# Fitting a nanobody to a STAS domain

A proline, its small ring offering a greasy surface in a loop, marks this site on a STAS domain-containing protein from Methanoregula. The binder was a 113-residue nanobody, numbered sequentially along its chain. All structures and outcomes here were computed, and experiments might tell a different story.

Target sequence: MENGNITNERSIIMEIHCTKAPELTIVAITGKLDANTIADFQTSCADLPVMPTVLDLSRLEYMSSSALRALLQLKRDFSKQGAPVVIAGSDGLVDKVLRVSGFEQIFVLFPSVDEAVRVMTRGGG

Starting nanobody: QVQLVESGGGLVQPGRSLRLSCAASGYFFALFSLAWYRQAPGKQRELVASINVNGNKPYADSVKGRFTISRDNGKNTVYLQMNSLKPEDTAVYYCNVIGFDYWGQGTQVTVSS

Backbone model:
């Protein structure tokens, strides 16, 4: 088994891109968040600054129960320091999973990153 | 950082009402679920009522029908309206963001003849 082939498939499976602004962080998650990728996601989250955060799920294709637990843990960790975490841009299957799992009771769900940013910067005024 | 300050406590006779207020500083008030807790002497702090980000308002069984939680996002304030007060409601009352590790001084409610 070629080393590069395995590495490339893992990279295609899930990616995280962080955009940092003075008052908030945008964390974009692409691909699948499941038992195969959750450790990489949790490692990336350990490096996140504890500050207001938008989870951009617009490019997320799939979420498992382990992914739901990881998002809840991130919310708990950030809430301990008073930093809000919101979800933006979830669609299709991911949005259905979030709502069936009761996430709208825990996270504010925005239709887009732009809407979340507007609320988070205006709500801070 | 979010800061929360409780007020509105006092000494009242059984059957009377009080309204507690919790003023928040910080610009993310509407993005949090908020709760009132209470702690009587020698007892553990207990959840009394919460108001979740979707507007659901679960209550402890001991206060259902008597207490009402509400929030005013324009004033960054959460309230606890306490009607038909009983001596067993005597406690220090705290508000907090659900999951936040820091607690303020709270506000004392004493229900006594």

That proline, the target's Pro84, initially met Phe28, Leu31 and Phe32 of the nanobody's first binding loop, CDR1. CDR2 lay along target residues 104 to 108, and CDR3 near Lys80. Every swap below was made in the nanobody, on the best design so far.

## 1. Tyr27Asn, Val53Asp and Asn54Tyr

This candidate ranked far worse. Val53 had rested against the target's Gln105, Ile106, Phe107 and Val108, with Asn54 beside Glu104 and Gln105, and Tyr27 against Gly124. The new pose was uncertain. Aspartate may suit that partly greasy stretch poorly, but the swaps cannot be separated.

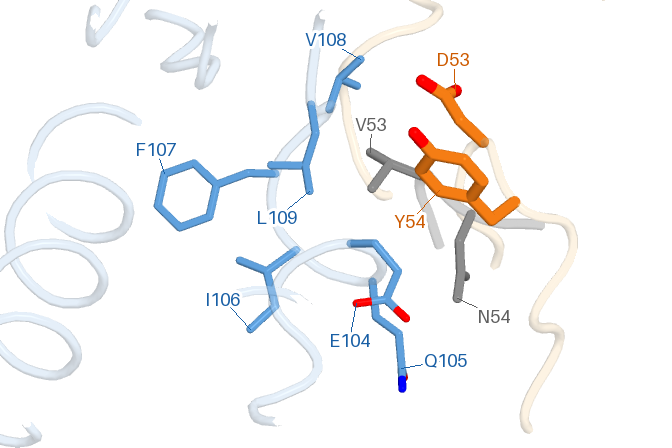
Val53Asp and Asn54Tyr laid onto the earlier pose near Glu104 to Leu109, with old side chains gray, new ones orange and target residues blue. The close-ups each come from a single predicted structure, whose polar contacts are dashed; the text follows the consensus of the predictions, so the two can differ.

## 2. Phe32Tyr

The calculation disfavored Phe32Tyr. Phenylalanine had covered the target's Gly82, Ala83 and Pro84, while tyrosine gave no reliable pose. These small residues may leave little room for an added hydroxyl.

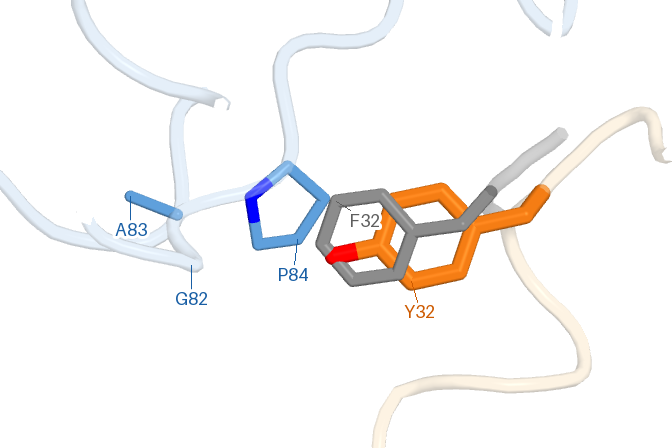
Phe32Tyr beside the target's Gly82, Ala83 and Pro84.

## 3. Phe32Met and Ile98Leu

With this pair, the modelled interaction got weaker. Ile98 had only grazed the target's Ser79, so losing the flat ring against Pro84 seems the likelier cause, though the new arrangement was unresolved.

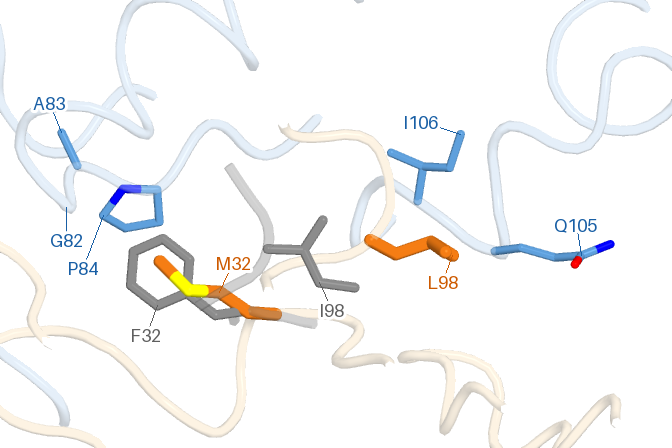
Phe32Met and Ile98Leu with the target's Gly82 to Pro84, Gln105 and Ile106.

## 4. Phe32Trp

Tryptophan at 32 ranked worse, with no dependable pose. Since both larger aromatics fell short, the target's Gly82 to Pro84 loop appears to favor phenylalanine's particular size and shape.

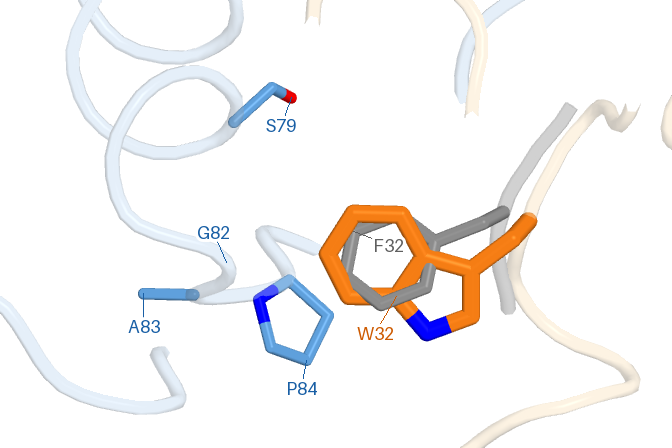
Phe32Trp near the target's Ser79 and Gly82 to Pro84.

## 5. Ala30Tyr and Asn54Tyr

The calculation strongly disfavored these tyrosines. Ala30 had brushed the target's Val108, and Asn54 had met Glu104 and Gln105. Either large ring might crowd the interface, but the pose was too uncertain to tell.

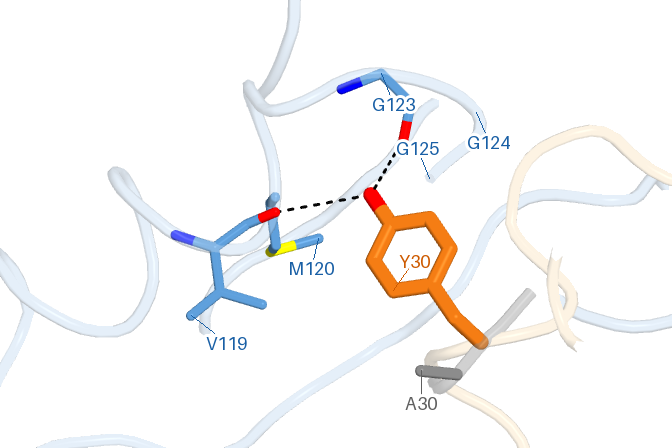
Ala30Tyr near the target's Val119, Met120 and Gly123 to Gly125.

## 6. Val53Ser

Val53Ser alone ranked far worse, and the nanobody could not be placed reliably. Serine trades valine's branched, nonpolar surface for a small polar one. Together with the aspartate candidate, this suggests that the target's Gln105 to Val108 stretch needs a hydrophobic partner.

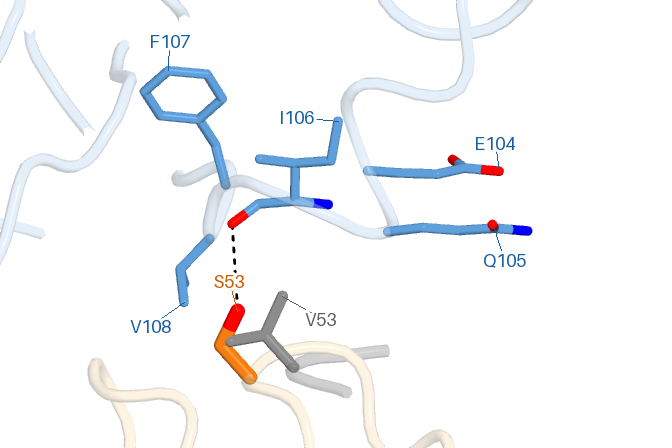
Val53Ser against the target's Glu104 to Val108.

## 7. Phe100Met

The modelled interaction got stronger with Phe100Met, which was carried forward. The ring had pressed against the target's Lys80, Gln81 and Gly82, whereas methionine only skimmed Ser79, Lys80 and Gly82. Lighter contact does not explain a gain, though a flexible, uncharged chain may fit this helix end more easily.

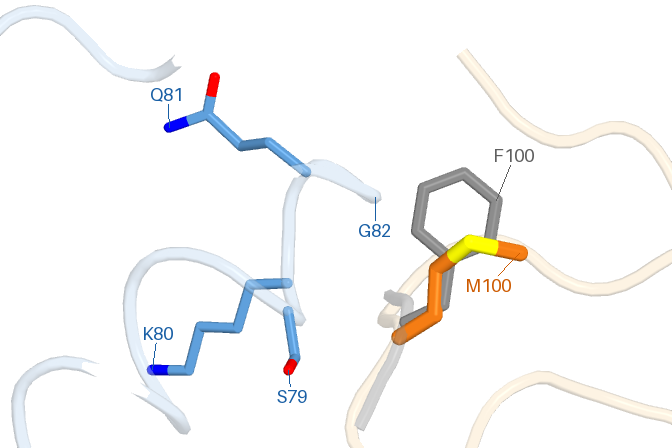
Phe100Met beside the target's Ser79 to Gly82.

## 8. Phe28Glu, Leu31Pro and Gly99Tyr

This trio ranked far worse and yielded no trustworthy pose. Phe28 and Leu31 had shared a hydrophobic patch that included the target's Pro84 and Met120, while Gly99 lay lightly against Ser79 and Lys80. Adding charge and a backbone-restricting proline plausibly disrupted CDR1, leaving the effect of Tyr99 unknown.

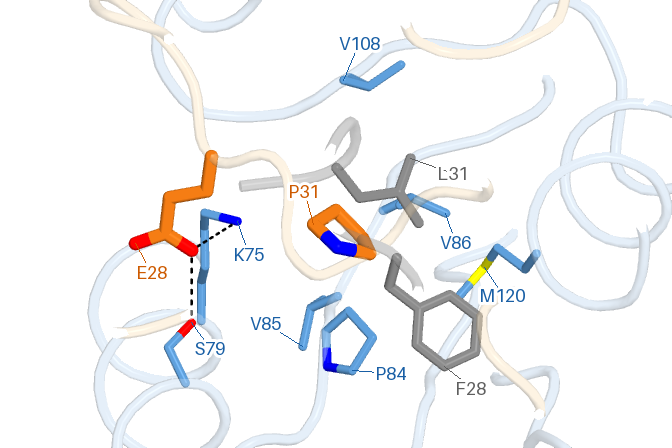
Leu31Pro and Phe28Glu near the target's Pro84, Val86, Val108 and Met120.

## 9. Leu31Pro and Phe32Val

The modelled interaction became much weaker, and the pose was again unclear. Leu31 had reached the target's Pro84, Val86, Val108, Phe110 and Met120, with Phe32 alongside. Shortening both probably stripped away much of the cover over Pro84.

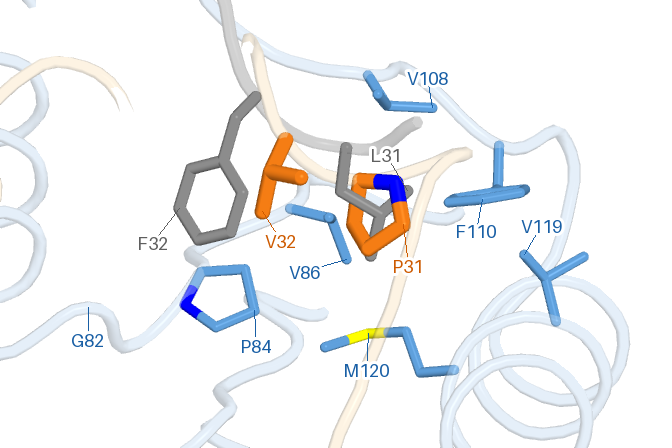
Leu31Pro and Phe32Val near the target's Gly82, Pro84, Val86 and Phe110.

## 10. Ala30Gly and Gly99Trp

The calculation favored this pair, and both swaps were kept. Gly99 had scarcely reached the target, but tryptophan spread across its Leu72, Lys75, Arg76, Ser79 and Ile106. A broad ring can lie against both greasy residues and the carbon stems of lysine and arginine. Position 30 still just brushed Val108, so Trp99 is the likelier contributor, although it was not tested alone.

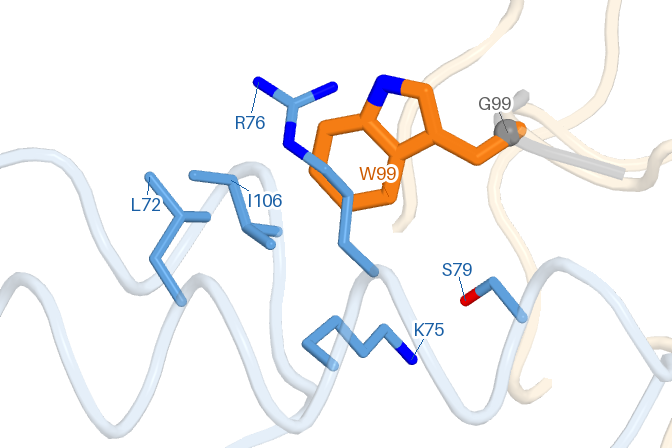
Gly99Trp among the target's Leu72, Lys75, Arg76, Ser79 and Ile106.

## 11. Phe28Tyr, Asp101Glu and Tyr102Ala

These swaps ranked better and together made the new best design so far. By now Phe28 only grazed the target's Val119, whereas tyrosine settled against Val119 and Arg122, a mixed surface that may suit a ring with a polar tip. Glu101 retained aspartate's backbone hydrogen bond and contact with Lys80. Ala102 gave up tyrosine's contact with Gln81, and Phe32 lost Ala83. No single swap can take the credit.

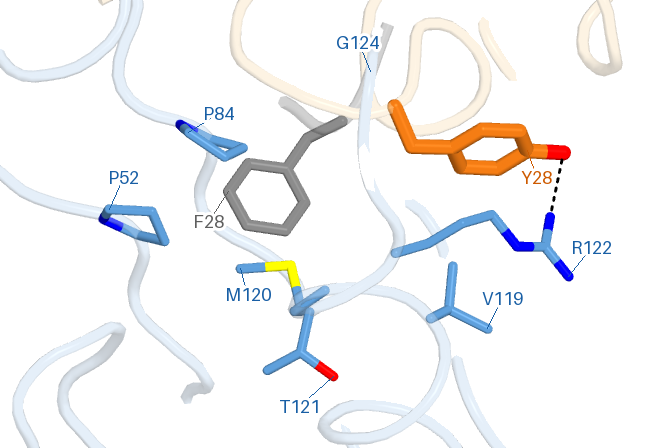
Phe28Tyr with the target's Pro52, Pro84 and Val119 to Arg122.

## 12. Gly26Leu, Tyr28Ser and Leu31Val

This combination was disfavored by the calculation. Ser28 exchanged the ring's contacts for a hydrogen bond to the target's Met120 backbone, and Tyr27 gained hydrogen bonds to Glu23 and that same backbone. Val31 picked up Val86 and Val108 but lost Phe110, while Leu26 hardly met the target. The new bonds apparently could not repay the loss of larger side chains.

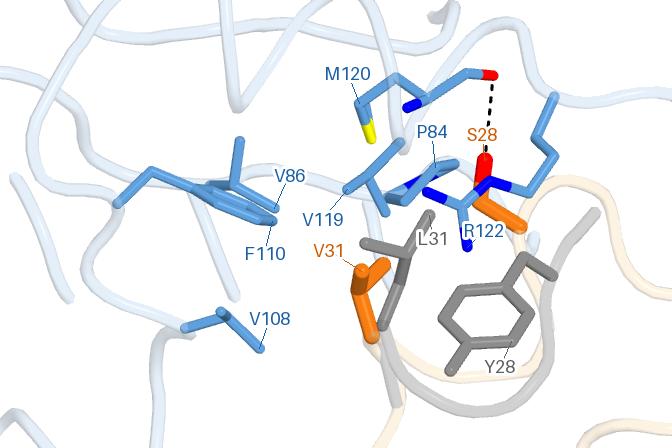
Leu31Val and Tyr28Ser near the target's Pro84, Phe110, Met120 and Arg122.

## 13. Gly26Leu and Asn56Ser

The ranking was essentially unchanged, so neither swap was kept. Leu26 found no lasting contact, and Ser56 skimmed the target's Gln105 as asparagine had, suggesting both positions are peripheral. Tyr28 took over Pro52 and Pro84 from Tyr27, hinting that CDR1 can sit in more than one way.

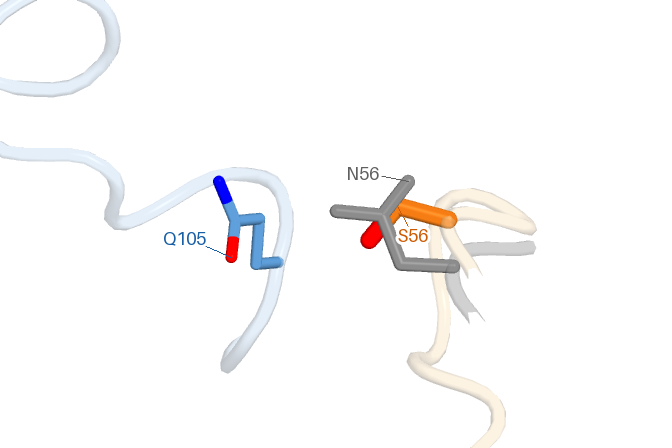
Asn56Ser beside the target's Gln105.

## 14. Met100Asp

With Met100Asp, the modelled interaction weakened sharply. Methionine had by now settled against the target's Gly82, but aspartate only brushed Lys80, and Tyr28 again displaced Tyr27. A short, charged side chain probably pays to shed water here, and the nearby lysine did not appear to compensate.

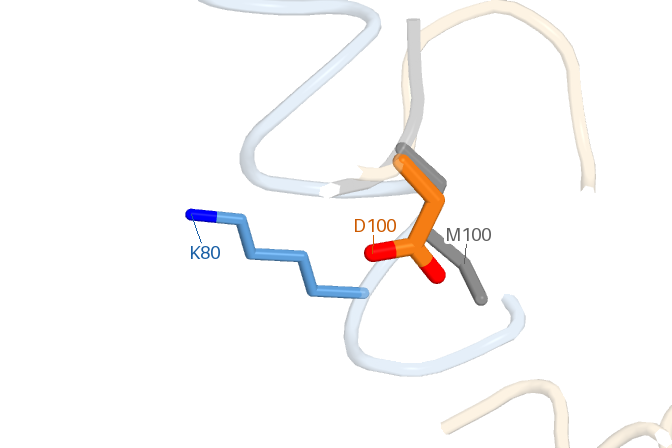
Met100Asp near the target's Lys80, with the old binder laid onto the new pose.

## 15. Tyr27Gln and Trp99Gln

The glutamine candidate ranked far worse. Gln27 lost the target's Pro52 and Pro84, and Gln99 held only Lys75, releasing Arg76, Ser79 and Ile106. Glu101's backbone bond to Lys80 also vanished. The loss is consistent with a need for broad aromatic surface, though the two positions' shares are unknown.

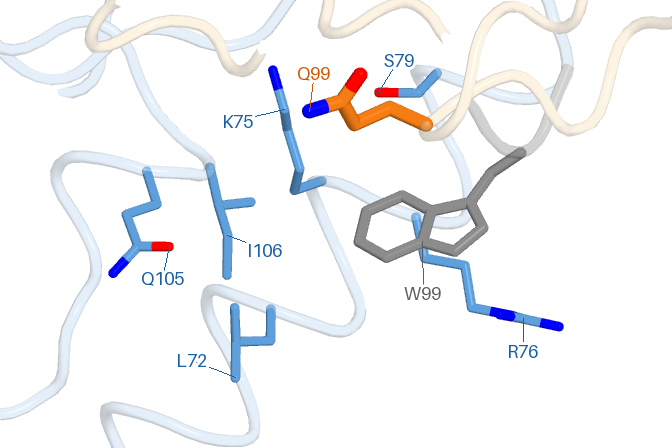
Trp99Gln near the target's Leu72, Lys75, Arg76, Ser79 and Ile106.

## 16. Tyr28Glu, Gly30Trp and Phe32Ile

These swaps were heavily disfavored by the calculation. Trp30 gained the target's Val108, Phe110 and Val119, but Glu28 only skimmed Val119 and Arg122, and Ile32 lost Gly82. Leu31 also left Pro84 and Met120, and Met100 left Gly82. The added bulk may have pushed established contacts apart.

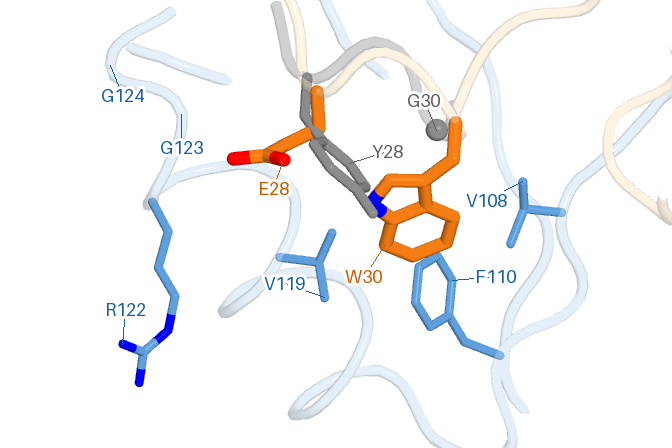
Tyr28Glu and Gly30Trp near the target's Val108, Phe110, Val119 and Arg122.

## What this target wants

Candidate 11 was the best overall, ranking far better than the start with a confidently predicted interface. It carried Phe28Tyr, Ala30Gly, Gly99Trp, Phe100Met, Asp101Glu and Tyr102Ala.

Final nanobody: QVQLVESGGGLVQPGRSLRLSCAASGYYFGLFSLAWYRQAPGKQRELVASINVNGNKPYADSVKGRFTISRDNGKNTVYLQMNSLKPEDTAVYYCNVIWMEAWGQGTQVTVSS

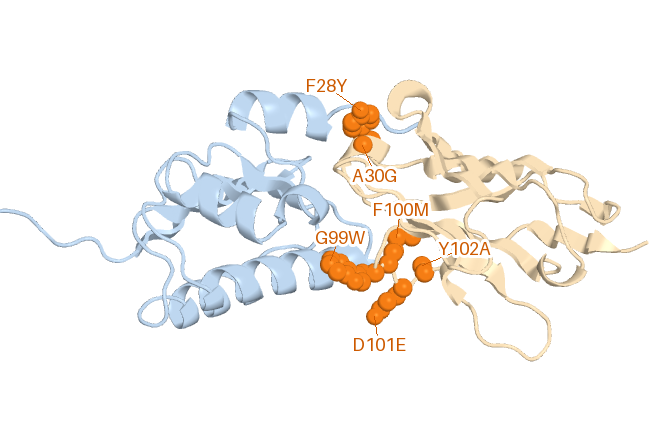
The final complex, with the target pale blue, the binder pale orange and side chains that differ from the start as orange spheres.

The predictions favor nonpolar cover around the target's Pro84, supplied by the nanobody's Tyr27, Leu31 and especially Phe32, with Tyr28 against Val119 and Arg122. They also favor hydrophobic Val53 along the target's Gln105 to Val108, broad Trp99 between the Lys75 helix and Ile106, and flexible, uncharged Met100 by Gly82. Backbone hydrogen bonds from the nanobody's Glu101 to Lys80, along with one from Ser33 to the Gln105 backbone, complete the modelled core.

The clearest things to avoid, by these calculations, are serine at 53, aspartate at 100 and larger rings at 32. Proline at 31, glutamate at 28, bulk at 30 and tyrosine at 54 also appeared only in disfavored candidates, though always alongside other swaps.